# Shaping a minibinder for an N-acetyltransferase

The target is an N-acetyltransferase from Alphaproteobacteria, possibly one domain of a larger protein. Its site comprises an N-terminal helix, the strand that follows, and a nearby loop and helix. The binder has 94 residues. All structures and binding effects here are computed, and none has been tested experimentally.

Target sequence: MAIEGIASKYIASLTFKFEPPSPEEFIKFRAACGWGEIGEDIARAALNASVLDVTCRSGEELVGFARVVGDGVLYFYIQDVIVNSDWRGHGIGKRIMCLLMKRLEERAPDGATIGLMAADGKELFYGKFGFQARPTDRLGAGMTQFVKKST

Starting binder: SREELQRAIANPEEYSEDEQIFLRFLQVVDESGVDVIVLMEEDENGGHEPVEVRMSPEAQAFLNSLSPSQRRRFKRLFRRVARAIHRAETGQSQ

In silico complex, binder last:
């Protein structure tokens, strides 16, 4: 028997690609993080507006995702960095960030901003990629408002 | 399967020296109970290249025990095998 056939029981691959997930995959991944459910039309519109998208797949299954939003010129914000909990500890988040930062360094002109809002406890992780936590001596805290519609 | 691995190890004359080393590596992986994970990136031409390999400390120790020439040949064979597995997992073979 060829060694490739024998090896397939012990070796698996994870594939990273610059592509958006499907709207269904995006909805599922966000819901799994506790971010609530969004409609398919909203998911599709959001994904169509991404500056960049990166997926990590095991075969056809999505196991990690992130995207960049902004104007594609002066402002680039990394959003929706999600790794399937069953796949944490395999370096997926780090590789996604490496890919995004390389592509953003190539694309962003001098003077552009790359930013993100780190999840609680992830500040040191993002610091490895050159992000500086705010506030600083010259920059105030980040500010967030969550839009809420009456039911 | 484990049976296929054991049969291959029991019949070393059916395999090259480099393949025999690879089979011993797979035996270490089997015994450790921790699969090898290959991180692949798609390039501009739609090709896929391994960019990182994650394995148990036992599997890494096996690789570290190889001579420099054995390790070079192992890495070449590993890349070929990893690409074949990736093609099969994504439905790109044939």
């Amino acid at each position: 028997m060829a060694i490739e056939g024998i090896a397939s029981k012990y070796i698996a691959s994870l594939t990273f690609k610059f592509e958006p997930p499907s709207p269904e995959e995006f909805i599922k991944f966000r819901a799994a993080c506790g971010w609530g459910e969004i409609g398919e039309d909203i998911a599709r519109a959001a994904l169509n507006a991404s500056v960049l998208d990166v997926t990590c797949r095991s075969g056809e299954e999505l196991v990690g995702f992130a995207r960049v939003v902004g104007d594609g010129v002066l402002y680039f914000y990394i959003q929706d960095v999600i790794v399937n909990s069953d796949w944490r500890g395999h370096g997926i988040g780090k590789r996604i960030m490496c890919l995004l930062m390389k592509r953003l360094e190539e694309r962003a002109p001098d003077g552009a901003t790359i930013g993100l809002m780190a999840a609680d406890g992830k500040e040191l992780f993002y610091g490895k990629f050159g992000f500086q936590a705010r506030p600083t001596d010259r920059l105030g805290a980040g500010m967030t408002q969550f839009v809420k519609k009456s039911t | 399967s484990r049976e296929e691995l054991q049969r291959a190890i029991a019949n070393p004359e059916e395999y090259s020296e480099d393949e025999q080393i690879f089979l011993r590596f797979l035996q270490v992986v089997d015994e450790s109970g921790v699969d090898v994970i290959v991180l692949m990136e798609e390039d501009e031409n739609g090709g896929h290249e391994p960019v990182e390999v994650r394995m148990s400390p036992e599997a890494q120790a096996f690789l570290n025990s190889l001579s420099p020439s054995q390790r070079r040949r192992f890495k070449r064979l590993f890349r070929r095998v990893a690409r074949a597995i990736h093609r099969a997992e994504t439905g790109q073979s044939q």

Each step mutates the parent sequence, the best binder so far, and is compared with it.

## Along the target's first helix and strand

What happens with tyrosine in place of both Glu19 and His86? The design ranks lower. Tyr19, in the binder's second helix, still touches target Ile3. Tyr86, in the fourth, rests against target Thr15 but lacks histidine's hydrogen bonds to Ser13 and Thr15. That loss may matter, although contacts also vanish elsewhere and neither mutation is tested alone.

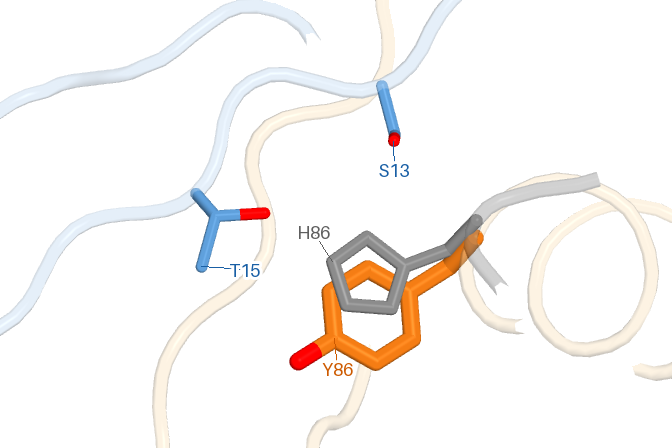
Tyrosine in place of His86 near target Ser13 and Thr15, with the old side chain gray, the new one orange and target residues blue. These views use one predicted model apiece and draw its polar contacts as dashes; the text follows the consensus of the predictions, so the two can differ.

How does valine fare in place of Ile85? The ranking holds about level. In the fourth helix, isoleucine meets target Ala7, Ser8 and Ile11, while the shorter valine reaches only Ser8. The extra packing appears dispensable.

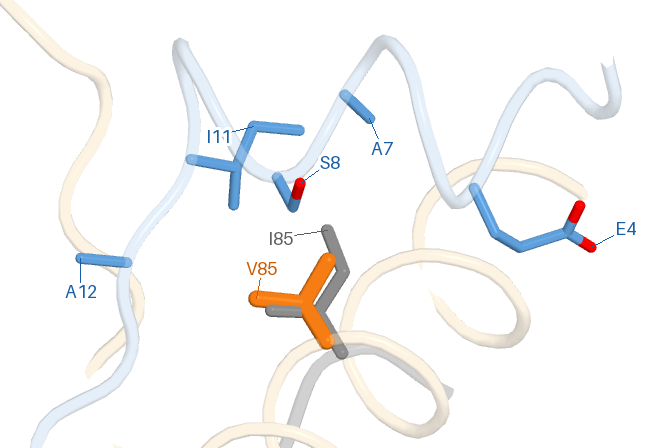
Valine in place of Ile85, with target Ala7, Ser8 and Ile11.

What does phenylalanine do in place of Leu39? It is expected to enhance affinity, and this design becomes the parent sequence. From the binder's first strand, the ring keeps leucine's contacts with target Leu14 and Phe16 and extends to Gly91 and Arg95. A broader hydrophobic surface probably fills this space more fully.

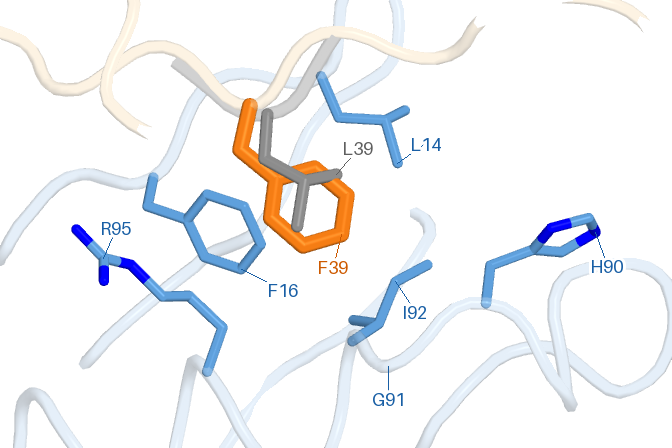
Phenylalanine in place of Leu39, among target Leu14, Phe16, Gly91 and Arg95.

What follows from arginine in place of Leu26 and glutamine in place of Arg54? The pair is expected to reduce affinity sharply. Leu26, in the second helix, lies against target Ile6, Ala7, Tyr10 and Ile11. Arginine hydrogen-bonds to the Ile6 backbone but retains packing only with Tyr10. On the second strand, Gln54 keeps the hydrogen bond to target His90's backbone but stops packing against that residue. A charge in the greasy helical patch is a plausible cause, though not an isolated one.

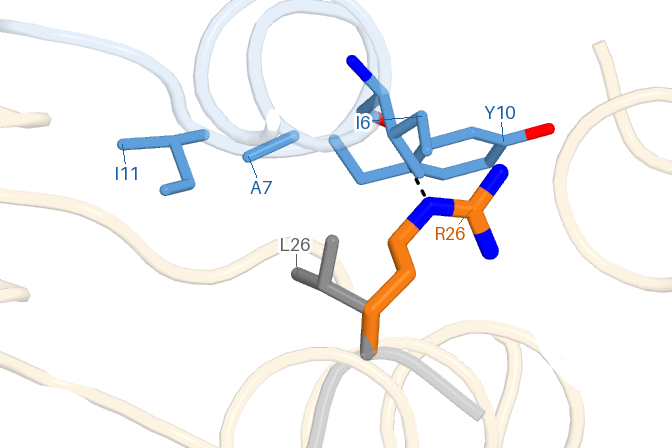
Arginine in place of Leu26, facing target Ile6, Ala7, Tyr10 and Ile11.

How about tyrosine in place of Phe22, with asparagine in place of Asp30? These second-helix mutations leave the ranking much the same. Tyr22 preserves the ring's contacts with target Ile3 and Ile11. Asn30 stays against target Tyr10 without aspartate's hydrogen bond, suggesting that the bond contributes little.

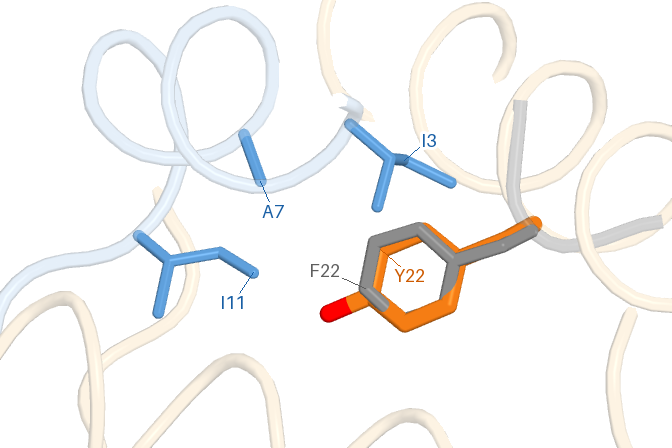
Tyrosine in place of Phe22, near target Ile3 and Ile11.

Where does leucine in place of Ile85 leave the design? It ranks about even with the parent sequence. Leucine covers the same target residues, Ala7, Ser8 and Ile11. Taken with valine, this suggests a position tolerant of different branched hydrophobic side chains.

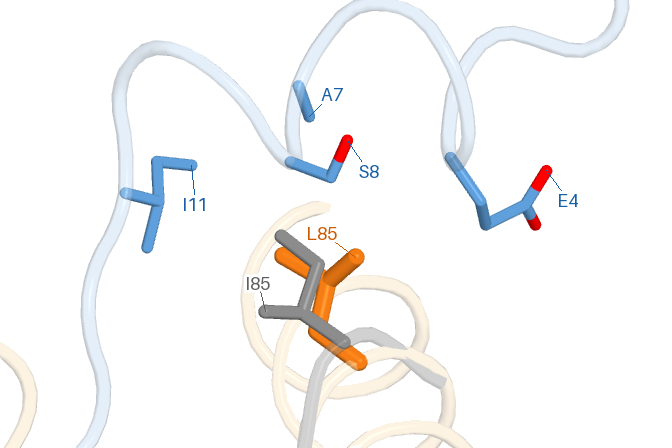
Leucine in place of Ile85, beside target Ala7, Ser8 and Ile11.

What comes of asparagine in place of Glu89? This fourth-helix mutation ranks lower. Glutamate hydrogen-bonds to target Ser13, whereas asparagine only grazes Ser13 and Gly59, perhaps because it is too short. The binder's second helix also loses some packing against target Ile6 and Ile11.

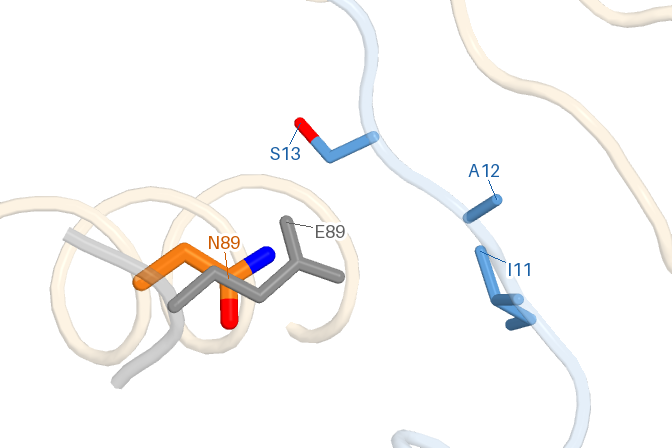
Asparagine in place of Glu89, near target Ser13.

What is the effect of tryptophan in place of Phe39 and glutamate in place of Ala84? The design ranks far lower. Trp39 touches the same target residues as phenylalanine, but binder Ile37 and Arg54 lose their packing against target His90. Glu84, like alanine, contacts target Glu4, now bringing negative charges together. Crowding by the larger ring, repulsion, or both could be responsible.

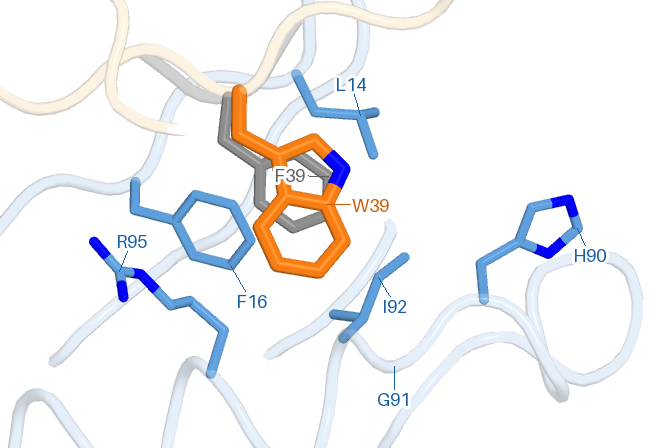
Tryptophan in place of Phe39, with target Leu14, Phe16, His90, Gly91 and Arg95.

## At the target's N-terminus

What happens with tyrosine in place of the binder's Glu4? Predicted affinity is essentially unchanged. Both side chains reach from the first helix to target Met1, so the ring finds no new partner. Binder Asp30 loses its hydrogen bond to target Tyr10, at no evident cost.

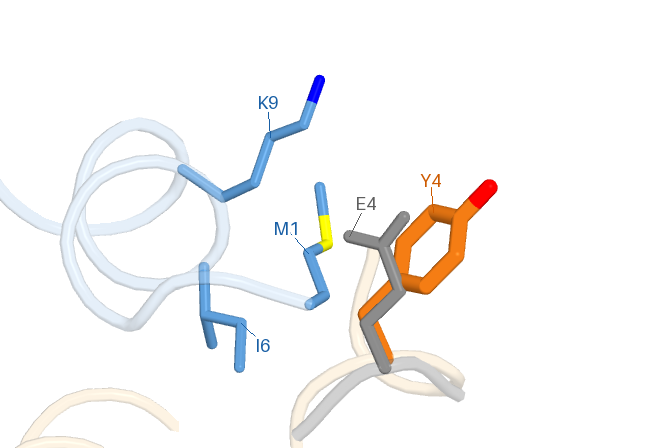
Tyrosine in place of binder Glu4, near target Met1, Ile6 and Lys9.

And leucine in place of Tyr15? The design holds a similar rank. This loop position trades a hydrogen bond to the backbone of target Met1 for packing against the same residue. Either contact seems to serve.

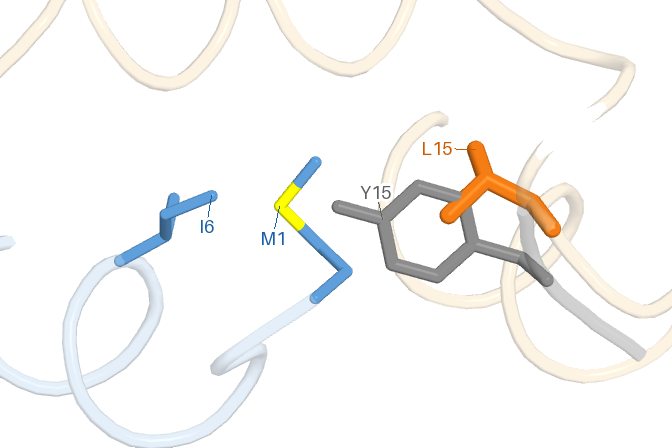
Leucine in place of Tyr15, near target Met1 and Ile6.

## Around the target's His90 loop

What results from aspartate in place of Glu19 and valine in place of Ile37? Together they are expected to reduce affinity. Asp19 still meets target Ile3. Val37, on the first strand, keeps target Leu14 and His90 and adds Trp87, while binder Leu26 loses touch with target Ile11. These contacts offer no clear explanation.

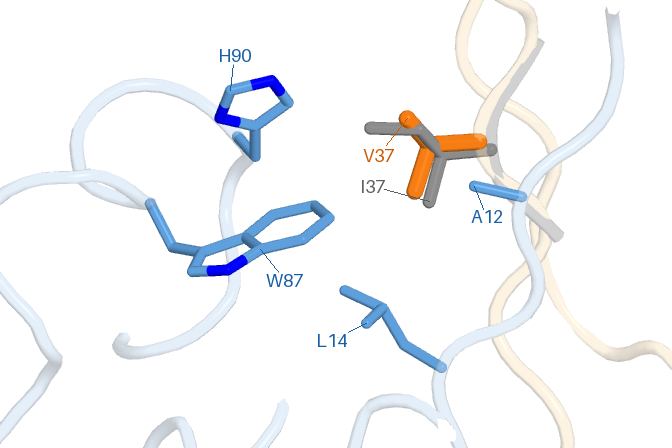
Valine in place of Ile37, with target Leu14, Trp87 and His90.

How does glutamate fare in place of Arg54? It ranks lower. The side chain still lies against target His90, but the hydrogen bond to its backbone disappears. Arginine can donate to a backbone carbonyl and charged glutamate cannot, which may explain the drop.

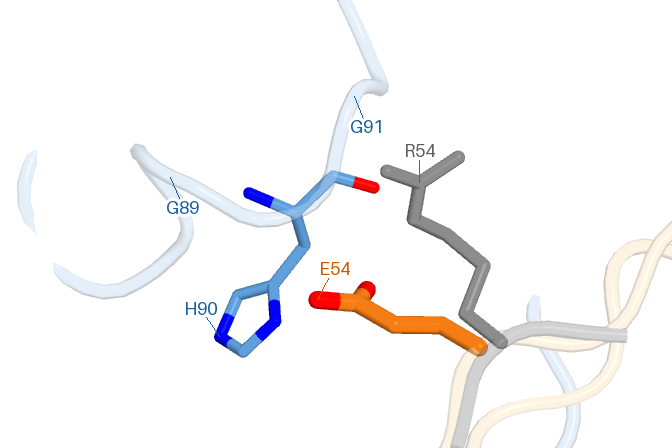
Glutamate in place of Arg54, beside target Gly89, His90 and Gly91.

## From target Lys9 along the paired strand

What does arginine do in place of Ser1? The ranking scarcely moves. Serine only brushes target Lys9 and Tyr10, whereas arginine packs against and hydrogen-bonds with both. Contacts made by a chain end may be too mobile to add much.

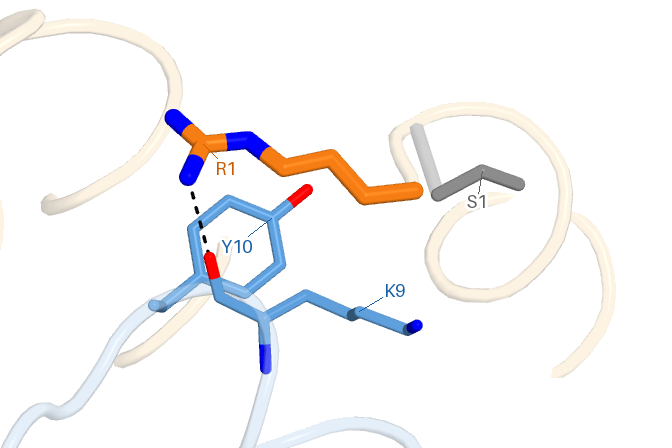
Arginine in place of Ser1, with target Lys9 and Tyr10.

What about tyrosine in place of Met40 and phenylalanine in place of His48? The pair is expected to enhance affinity and joins Phe39 in the parent sequence. Tyr40 keeps the backbone hydrogen bonds to target Leu14 and Phe16, while its packing shifts from Thr15 to Ser13. Phe48, on the second strand, settles against target Thr15, which histidine hardly reached. The rings may cover this strand face better together, but their separate contributions are unknown.

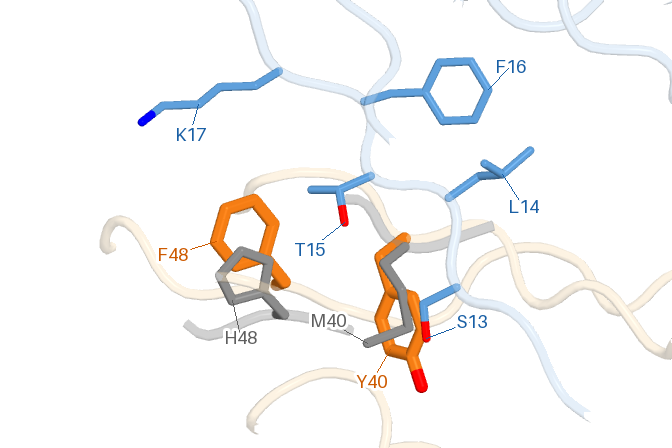
Tyrosine in place of Met40 and phenylalanine in place of His48, along target Ser13 to Lys17.

What follows from tryptophan in place of Arg2 and glycine in place of Ala84? The design ranks about the same. Before and after, position 2 only skims target Tyr10 and position 84 only skims target Glu4, so both seem peripheral here.

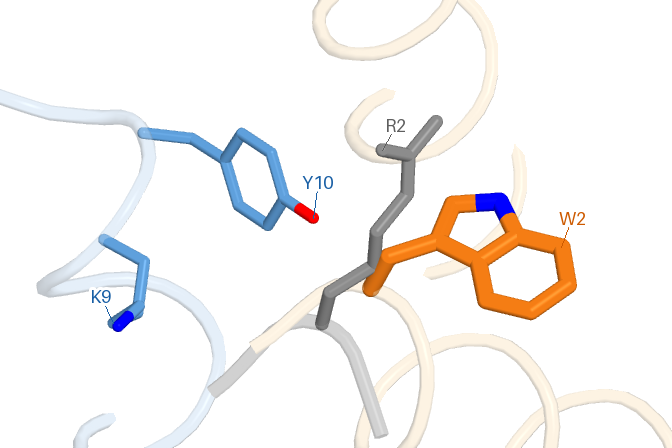
Tryptophan in place of Arg2, near target Lys9 and Tyr10.

How does isoleucine fare in place of Leu5? No clear change in affinity is predicted. This first-helix residue keeps target Tyr10 but lets go of Ile6. Nearby binder residues pick up contacts with both, which may compensate.

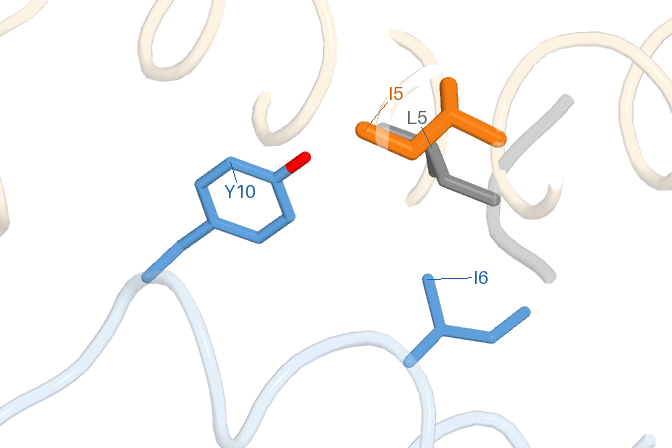
Isoleucine in place of Leu5, beside target Ile6 and Tyr10.

## What this target wants

The best design carries Phe39, Tyr40 and Phe48. It ranks far higher than the starting binder, and its interface is modeled with confidence.

Its sequence: SREELQRAIANPEEYSEDEQIFLRFLQVVDESGVDVIVFYEEDENGGFEPVEVRMSPEAQAFLNSLSPSQRRRFKRLFRRVARAIHRAETGQSQ

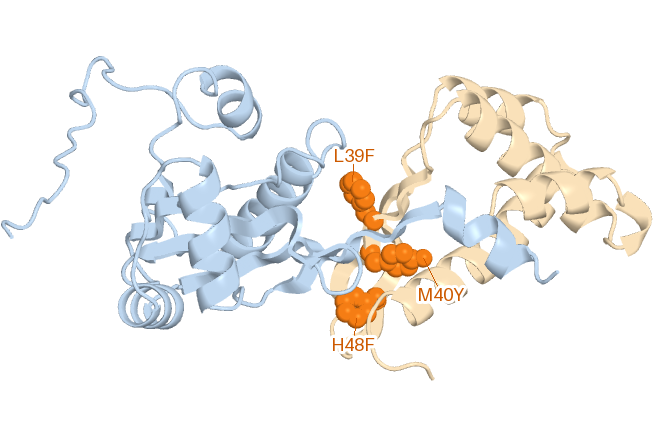
The final complex, with the target pale blue, the binder pale orange and the side chains that differ from the start as orange spheres.

The predictions favor a binder strand, residues 36 to 42, paired backbone to backbone with the target's strand and dressed with aromatic side chains. Phenylalanine at 39 reaches target Leu14, Phe16, Gly91 and Arg95, while Tyr40 and Phe48 jointly cover Ser13 and Thr15. Against the target's first helix, the models favor hydrophobic packing from binder Phe22, Leu23 and Leu26, with latitude at 5 and 85.

Among the binder's polar residues, the predictions favor keeping the hydrogen bonds of Arg54 to target His90 and of Glu89 to target Ser13, and probably that of His86 to target Thr15. Binder Glu41 and Glu52 form salt bridges with target Arg95, and Glu42 with Lys17, though none of these was varied.

The models disfavor glutamate at 54 and asparagine at 89. Arginine at 26, tryptophan at 39 and glutamate at 84 also warrant caution, although each was tried only alongside another mutation. Changes near the binder's N-terminus bring little predicted benefit.